A lone tryptophan sits on a strand of the target, a type II toxin-antitoxin system RelE/ParE family toxin from Alphaproteobacteria. The binding site around it spans strands, loops and helices.

Target sequence: MAFIDFIARNPMSGDEIPGTGGLRKLRWGVDGKGKRGGARVIYYYYDSAAPIYLLTVYGKSEKADMTPDERKAMSALVTVLKQHIRKKRSKP

Starting binder, 86 residues long: EEEELEKKKKIVKILKKIMKKKLKFYKEDFKKLERKEKEGGGDGDEDAALIELIKAVVESLEEILEILEEVVEEIEEELEEEEEEE

Folding the sequences together gives this model.
């Protein structure tokens, strides 16, 4: 539960990924002594009243960068999620 | 416009397909790591932390899929309403 508690308390700790509309990447140490390893988590945070959406987790040695097609898909997903959050709030 | 709604529907269905693929991938990883931990692997603490993280991602993807399904249904309802005006 340490990651969940951390991200809930620090939702803006990840670096914004340019061109995605608000996706963030956070490096999370999973007992990183000696390995310097850990997971990288891609997530979307809109504000404190909305859930934090975790999208991807991958290791240090895995391919980190999204392809152009993947970036377009994730950006489209962010747009859909943002609209859904706004629609839920603007209408009873 | 109906054309704009149809484009949005197509995009959301593609997103559902991508998210389902990711969900299947992480569920399989979760089960593999859970079996290793149950069998008493020497890296229990490291595996336990990774298992919790993957579990959180799985739960988040399931919620996203529910949202995408709801959005498709909303678009389909909007399309039906426009057809009734004719």
């Amino acid at each position: 539960m340490a990651f969940i508690d951390f991200i809930a308390r620090n939702p803006m700790s990840g670096d914004e990924i340019p061109g995605t509309g608000g996706l963030r990447k956070l490096r999370w140490g999973v007992d990183g002594k000696g390995k310097r390893g850990g997971a990288r988590v891609i997530y979307y945070y809109y504000d404190s009243a909305a859930p934090i959406y975790l999208l991807t987790v991958y290791g240090k040695s895995e391919k980190a960068d999204m392809t152009p097609d993947e970036r377009k898909a994730m950006s489209a997903l962010v747009t859909v999620l943002k609209q859904h959050i706004r629609k839920k709030r603007s209408k009873p | 416009e109906e054309e704009e709604l149809e484009k949005k529907k197509k995009i959301v269905k593609i997103l559902k397909k991508i998210m389902k693929k990711k969900l299947k991938f992480y569920k399989e990883d979760f089960k593999k790591l859970e079996r290793k931990e149950k069998e008493g692997g020497g890296d229990g603490d490291e595996d336990a932390a990774l298992i919790e993280l993957i579990k959180a991602v799985v739960e988040s993807l399931e919620e996203i899929l529910e949202i995408l399904e709801e959005v498709v249904e909303e678009i389909e309802e909007e399309l039906e309403e426009e057809e009734e005006e004719e």

Every structure and outcome here came from computation, not from measurement.

The binder's first helix lay against target L77 and the strand from L55 to V57. Its second ran from target F3, near the tryptophan W28, past Y53 to K87. A script chose the substitutions, and a variant replaced the parent sequence only when predicted to bind better. Substitutions always refer to the binder.

## Variant 1: K31A/A49V

Binder K31 had no steady contact, and A49 grazed target V30. The model said the substitutions left the interface about as strong. V49 packed against V30 and A31 stayed free, while binder L53 gained target W28 and binder L61 lost target L55, perhaps an even trade.

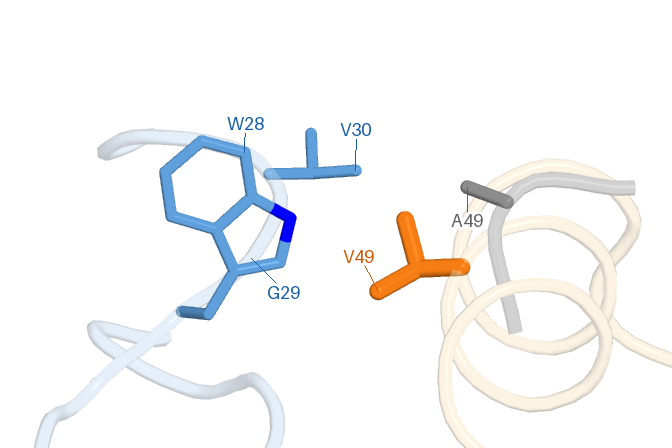
A49V near target W28, G29 and V30, with the old side chain gray, the new one orange and the target blue. Here and below, any dashes link polar atoms that lie close in one sampled model; some don't hold up in repeat predictions, and the text doesn't count them.

## Variant 2: M19A/E74D

Binder M19 rested on target L77, and E74 formed a salt bridge with target K87. The complex was predicted to form about as readily. A19 lost its contact, suggesting that the methionine contributed little, and the shorter D74 kept the bridge.

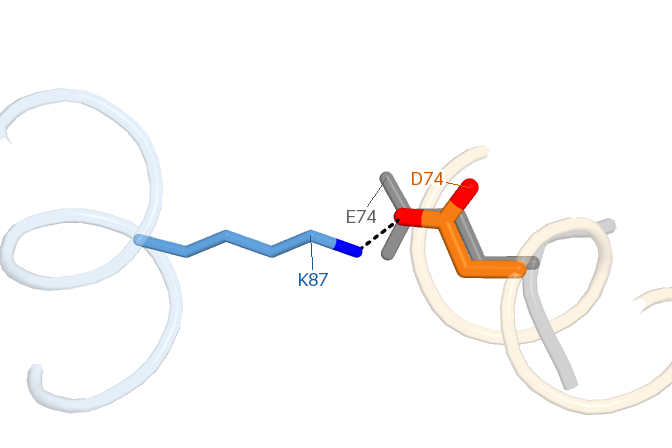
E74D beside target K87.

## Variant 3: L53S/E63K

Binder L53 packed against target F3, V41 and V57, and E63 against target Y53. Predicted affinity held steady. S53 only brushed the hydrophobic patch and K63 lost contact, but new contacts from binder E52, I54 and A56 may have compensated.

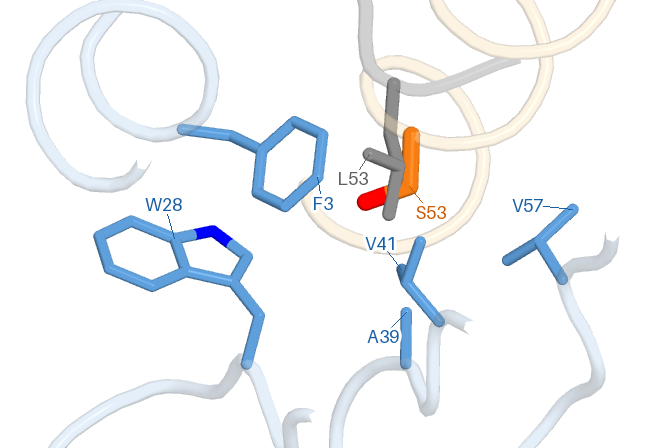
L53S among target F3, W28, A39, V41 and V57.

## Variant 4: M19V/K22R/E46P/L68D

Binder M19 and L68 both touched target L77, K22 hydrogen-bonded to target L55 and T56, and E46 skimmed the loop around target V30. The parent sequence was the better predicted binder by far. The variant could not be placed reliably on the target. Forcing a charged aspartate against L77 is a plausible cause, though it was never tested alone.

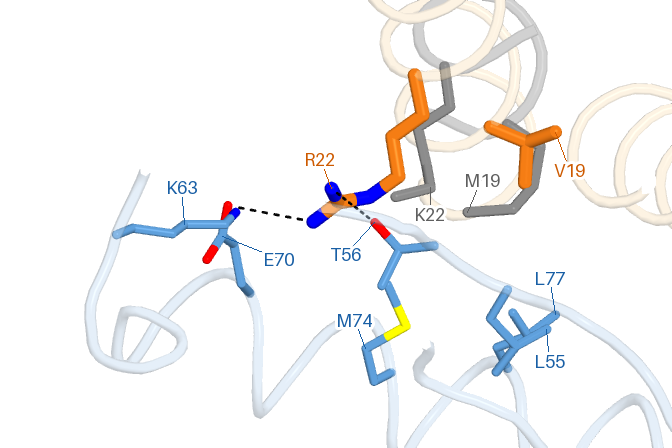
K22R and M19V near target L55, T56, M74 and L77.

## Variant 5: L53E/S60G

Binder L53 sat in the patch around target F3, and S60 hydrogen-bonded to the backbone of target L54. This was a weaker predicted hit than the parent sequence. E53 packed only against F3, and G60 lost the bond. A charge probably suits this greasy patch less than serine did, and glycine may also have loosened the helix.

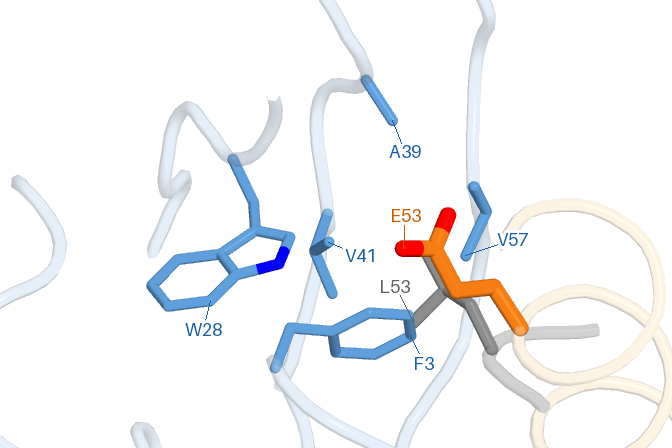
L53E facing target F3, W28, V41 and V57.

## Variant 6: E46P/L50K/L68M/E74D

Binder E46 grazed target D31, L50 had no steady partner, L68 touched target L77 and E74 paired with target K87. Predicted binding stayed flat. P46 packed against D31, K50 brushed target E62 and D74 lost the salt bridge. M68 reached L77 and target V80, consistent with this spot favoring a hydrophobic side chain.

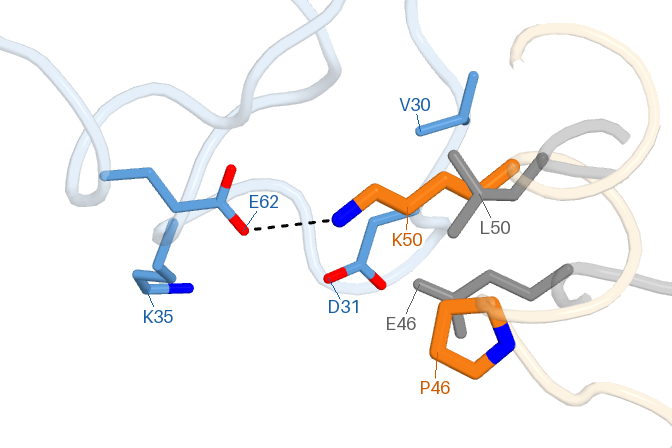
E46P and L50K near target V30, D31, K35 and E62.

## Variant 7: L15I/E46D

Binder L15 lay on target A73, A76 and L77, while E46 lightly touched a target loop. The modelled interface kept its strength. I15 retained A76 and L77, which apparently sufficed, and D46 remained marginal. Binder K8 lost its bond to target Q83, and binder L68 left L77, at no evident cost.

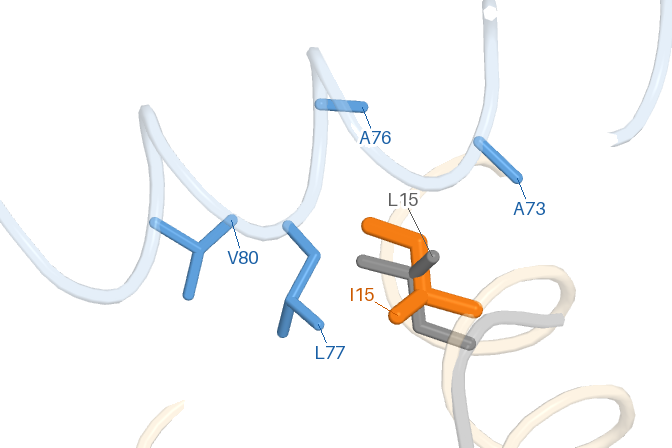
L15I against target A73, A76, L77 and V80.

## Variant 8: A49W/I67V/L68M/E74W

Binder A49 grazed target V30, while I67, L68 and E74 lined target Y53 and the helix from L77 to K87. The complex was expected to form as readily as before. W49 spread over target W28, G29, G38 and A39, and W74 over target H84, K87 and K88, while M68 added target V80. Losing the salt bridge at 74 and V67's reach to Y53 may have offset the extra packing.

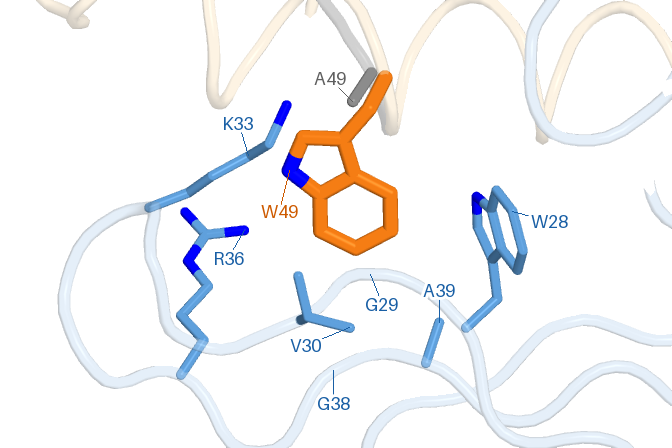
A49W beside target W28, G29, G38 and A39.

## Variant 9: Y26F/S60N/E74P/E78R

Binder Y26 and S60 hydrogen-bonded to the backbone of target V57 and L54, respectively. E74 paired with target K87, which E78 grazed. Predicted affinity fell. F26 kept its packing but lacked the bonding hydroxyl, N60 kept its bond, and neither P74 nor R78 held the target. Proline may have disturbed the helix, but the causes could not be separated.

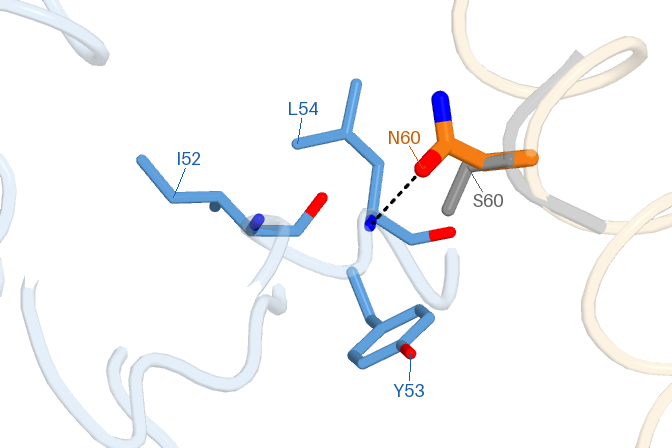
S60N next to target I52, Y53 and L54.

## Variant 10: K8T/E63A

Binder K8 hydrogen-bonded to target Q83, and E63 leaned on target Y53. Neither the variant nor the parent sequence was clearly the better predicted binder. Both contacts vanished, so both were probably dispensable.

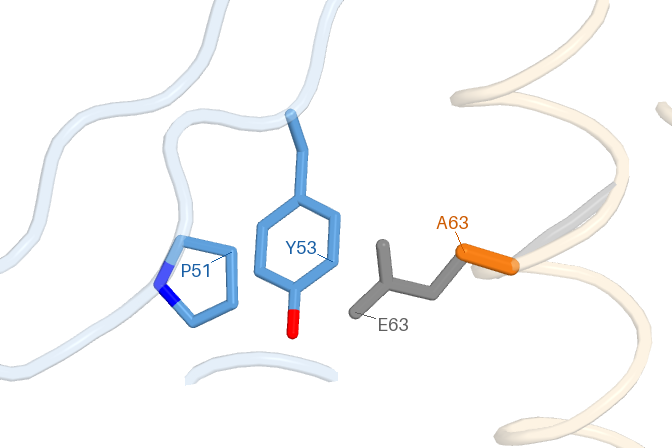
E63A near target P51 and Y53.

## Variant 11: L50K/E52N

Binder L50 had no lasting contact, and E52 just reached target M1. The variant was a comparable predicted hit. K50 found no partner and N52 still only brushed M1, which likely explains the indifference.

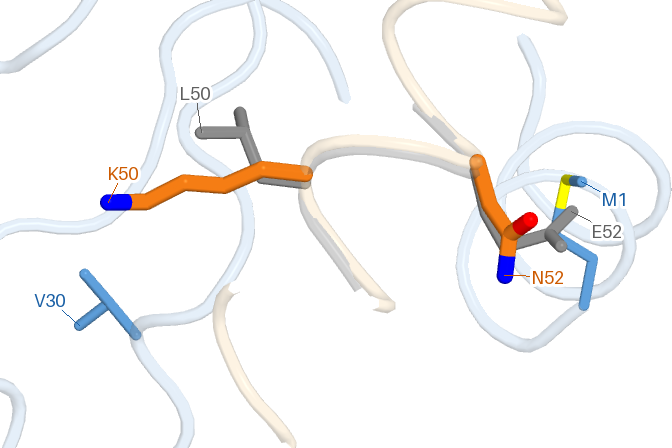
E52N and L50K near target M1 and V30.

## Variant 12: I18L/E46T/L53M/E70V

Binder I18, E46 and E70 grazed target A73, D31 and H84, respectively, and L53 sat against target F3. Computed binding barely moved. T46 hydrogen-bonded to D31, while L18 and V70 stayed peripheral. M53 exchanged target V41 for W28 and A39, seemingly another acceptable way to cover the patch.

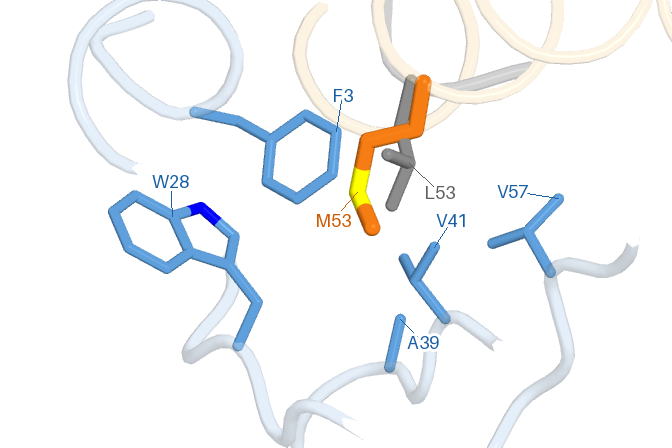
L53M among target F3, W28, A39, V41 and V57.

## Variant 13: Y26N/L53V/E63N/E74D

Binder Y26 gripped target T56 and V57, L53 occupied the hydrophobic patch, E63 touched target Y53 and E74 paired with target K87. The model left the interface's strength about unchanged. V53 added target W28 and A39 to the leucine's partners, and D74 kept the bridge. N63 lost contact and N26 only grazed V57, so gains and losses may have cancelled.

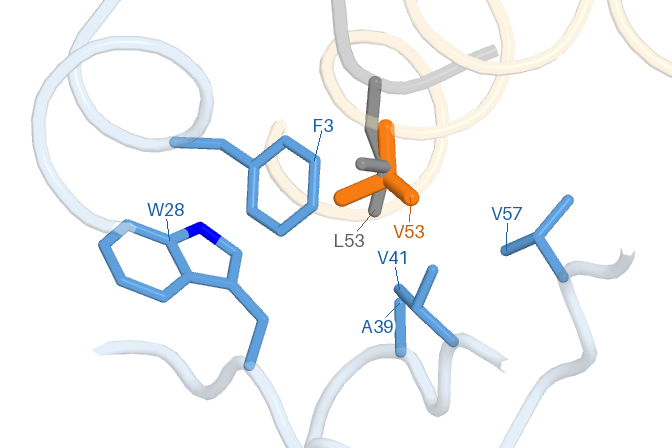
L53V with target F3, W28, A39, V41 and V57.

## Variant 14: A49P/A56L/E63T/I67K

Binder A49 grazed target V30, and A56 grazed target I4 and L54. E63 and I67 shared target Y53, with I67 also reaching L81 and H84. The complex was predicted to form about as readily. P49 packed against V30 and L56 against I4, perhaps making up for T63 loosening and K67 keeping only H84.

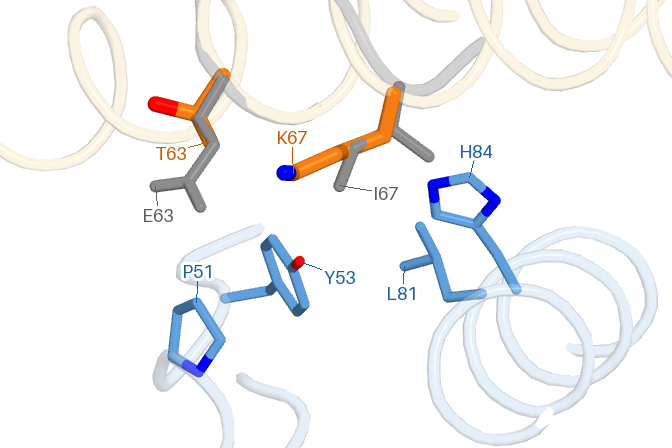
I67K and E63T near target P51, Y53, L81 and H84.

## Variant 15: M19I/D29R/L53V/E63N

Binder M19 touched target L77, D29 had no steady partner, L53 lay in the patch and E63 met target Y53. Predicted affinity rose, and this became the parent sequence. R29 formed a salt bridge with target E62 and V53 added target W28, while I19 loosened and N63 let go. Because L53V/E63N also appeared in the neutral variant 13, the gain may reflect the new charge pair, the retained Y26, or both.

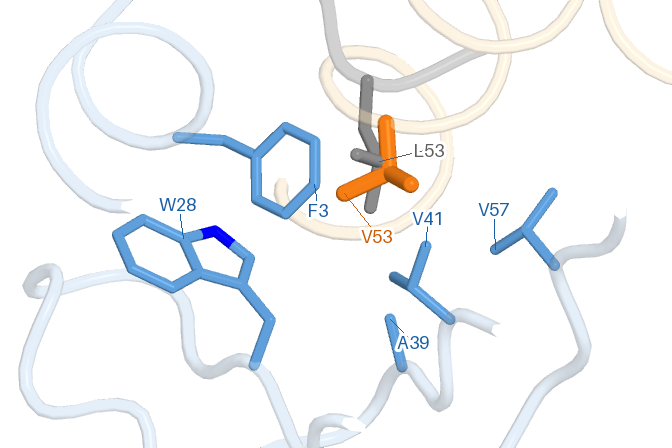
L53V set against target F3, W28, A39, V41 and V57.

## Variant 16: Y26R/L61Q

Binder Y26 packed against target T56 and V57 and bonded to the latter's backbone, while L61 rested on target L55. Of the two designs, the parent sequence was predicted to bind better. R26 held only T56, Q61 swapped packing for a backbone bond to L55, and binder K22 lost its contacts. The new polar bonds probably did not repay the lost hydrophobic cover on this strand.

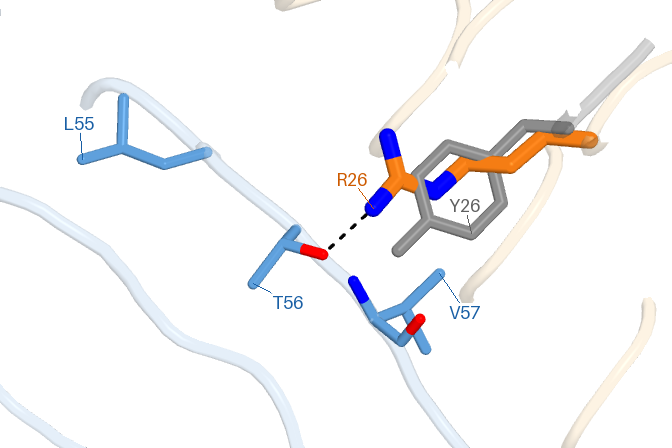
Y26R along target L55, T56 and V57.

## Variant 17: K22N/A56W

Binder K22 bonded to target L55 and T56 and touched M74, while A56 now packed against target F3 and I4. This was a stronger predicted hit and became the parent sequence. N22 made no steady contact, W56 kept the alanine's partners, and binder E46 gained a backbone bond to target S61. The large ring plausibly covered F3 and I4 more fully, although neither substitution was tested alone.

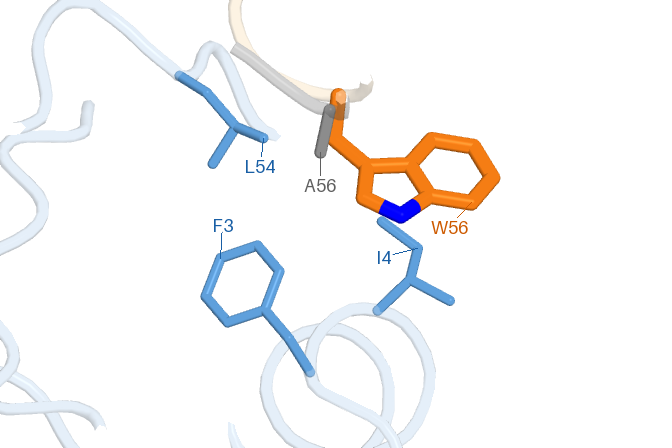
A56W beside target F3, I4 and L54.

## Variant 18: L50M/I64V

Binder L50 now lay on target Y58 and G59, and I64 on target Y53, L77 and L81. Predicted binding stayed level. M50 touched target A39, V57 and Y58, while V64 gave up L81. Both remained hydrophobic, which apparently was enough.

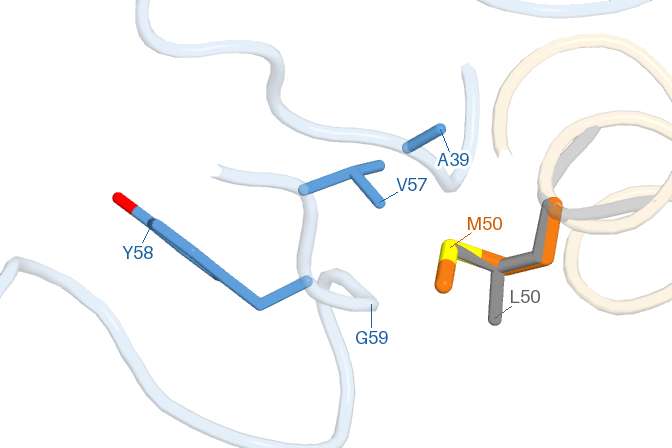
L50M near target A39, V57, Y58 and G59.

## Variant 19: E46D/L50M/W56V/I64L

Binder E46 bonded to target S61, L50 touched target Y58, W56 covered target F3 and I4, and I64 bridged target Y53, L77 and L81. The model said the interface weakened. D46 shifted its bonding to target G38, L64 lost Y53, and M50 sat as in variant 18. V56 still touched F3 and I4 and added target L54, but its smaller surface and the lost S61 bonds were likely costs.

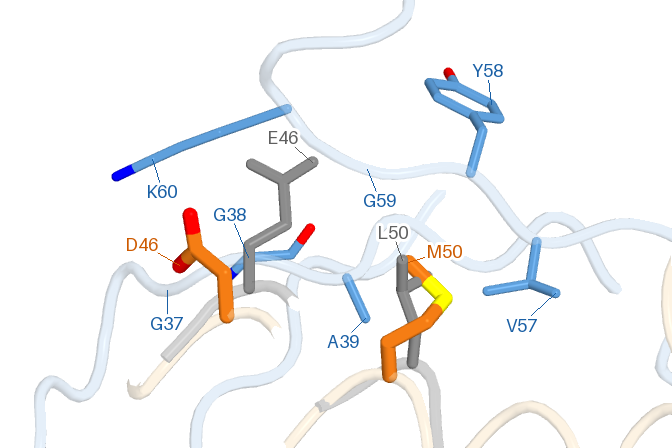
E46D and L50M near target G38, A39, V57, Y58 and G59.

## What the target wants

The best design was variant 17, carrying M19I/K22N/D29R/L53V/A56W/E63N. Its modelled interface was confident, and it was predicted to bind far better than the start.

Final sequence: EEEELEKKKKIVKILKKIIKKNLKFYKERFKKLERKEKEGGGDGDEDAALIEVIKWVVESLENILEILEEVVEEIEEELEEEEEEE

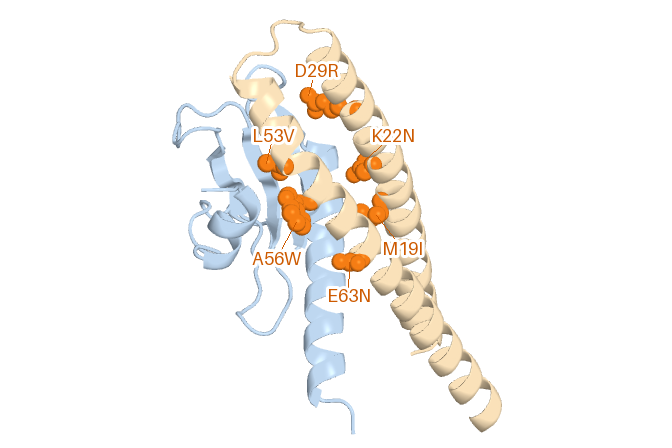
The final complex, with the target pale blue, the binder pale orange and side chains that differ from the start as orange spheres.

The predictions favored hydrophobic cover for target F3, I4, W28 and V41, best supplied by valine at binder position 53 and tryptophan at 56. Nonpolar side chains at binder 15, 64, 67 and 68 suited the surface around target Y53, L77 and L81, with some freedom of shape.

Along the target strand from L54 to V57, the favored design kept binder L61 for packing, plus Y26 and S60 for backbone hydrogen bonds. At the edges, it paired binder R29 with target E62, binder E46 with target S61, and binder E74 with target K87. The original contacts at binder 8, 19, 22 and 63 appeared expendable.

The predictions argued against acids at binder 53 or 68, glycine at 60, proline at 74, arginine at 26 together with glutamine at 61, and shrinking W56 and E46 together. Each warning came from combined substitutions, so none established the effect of a single residue.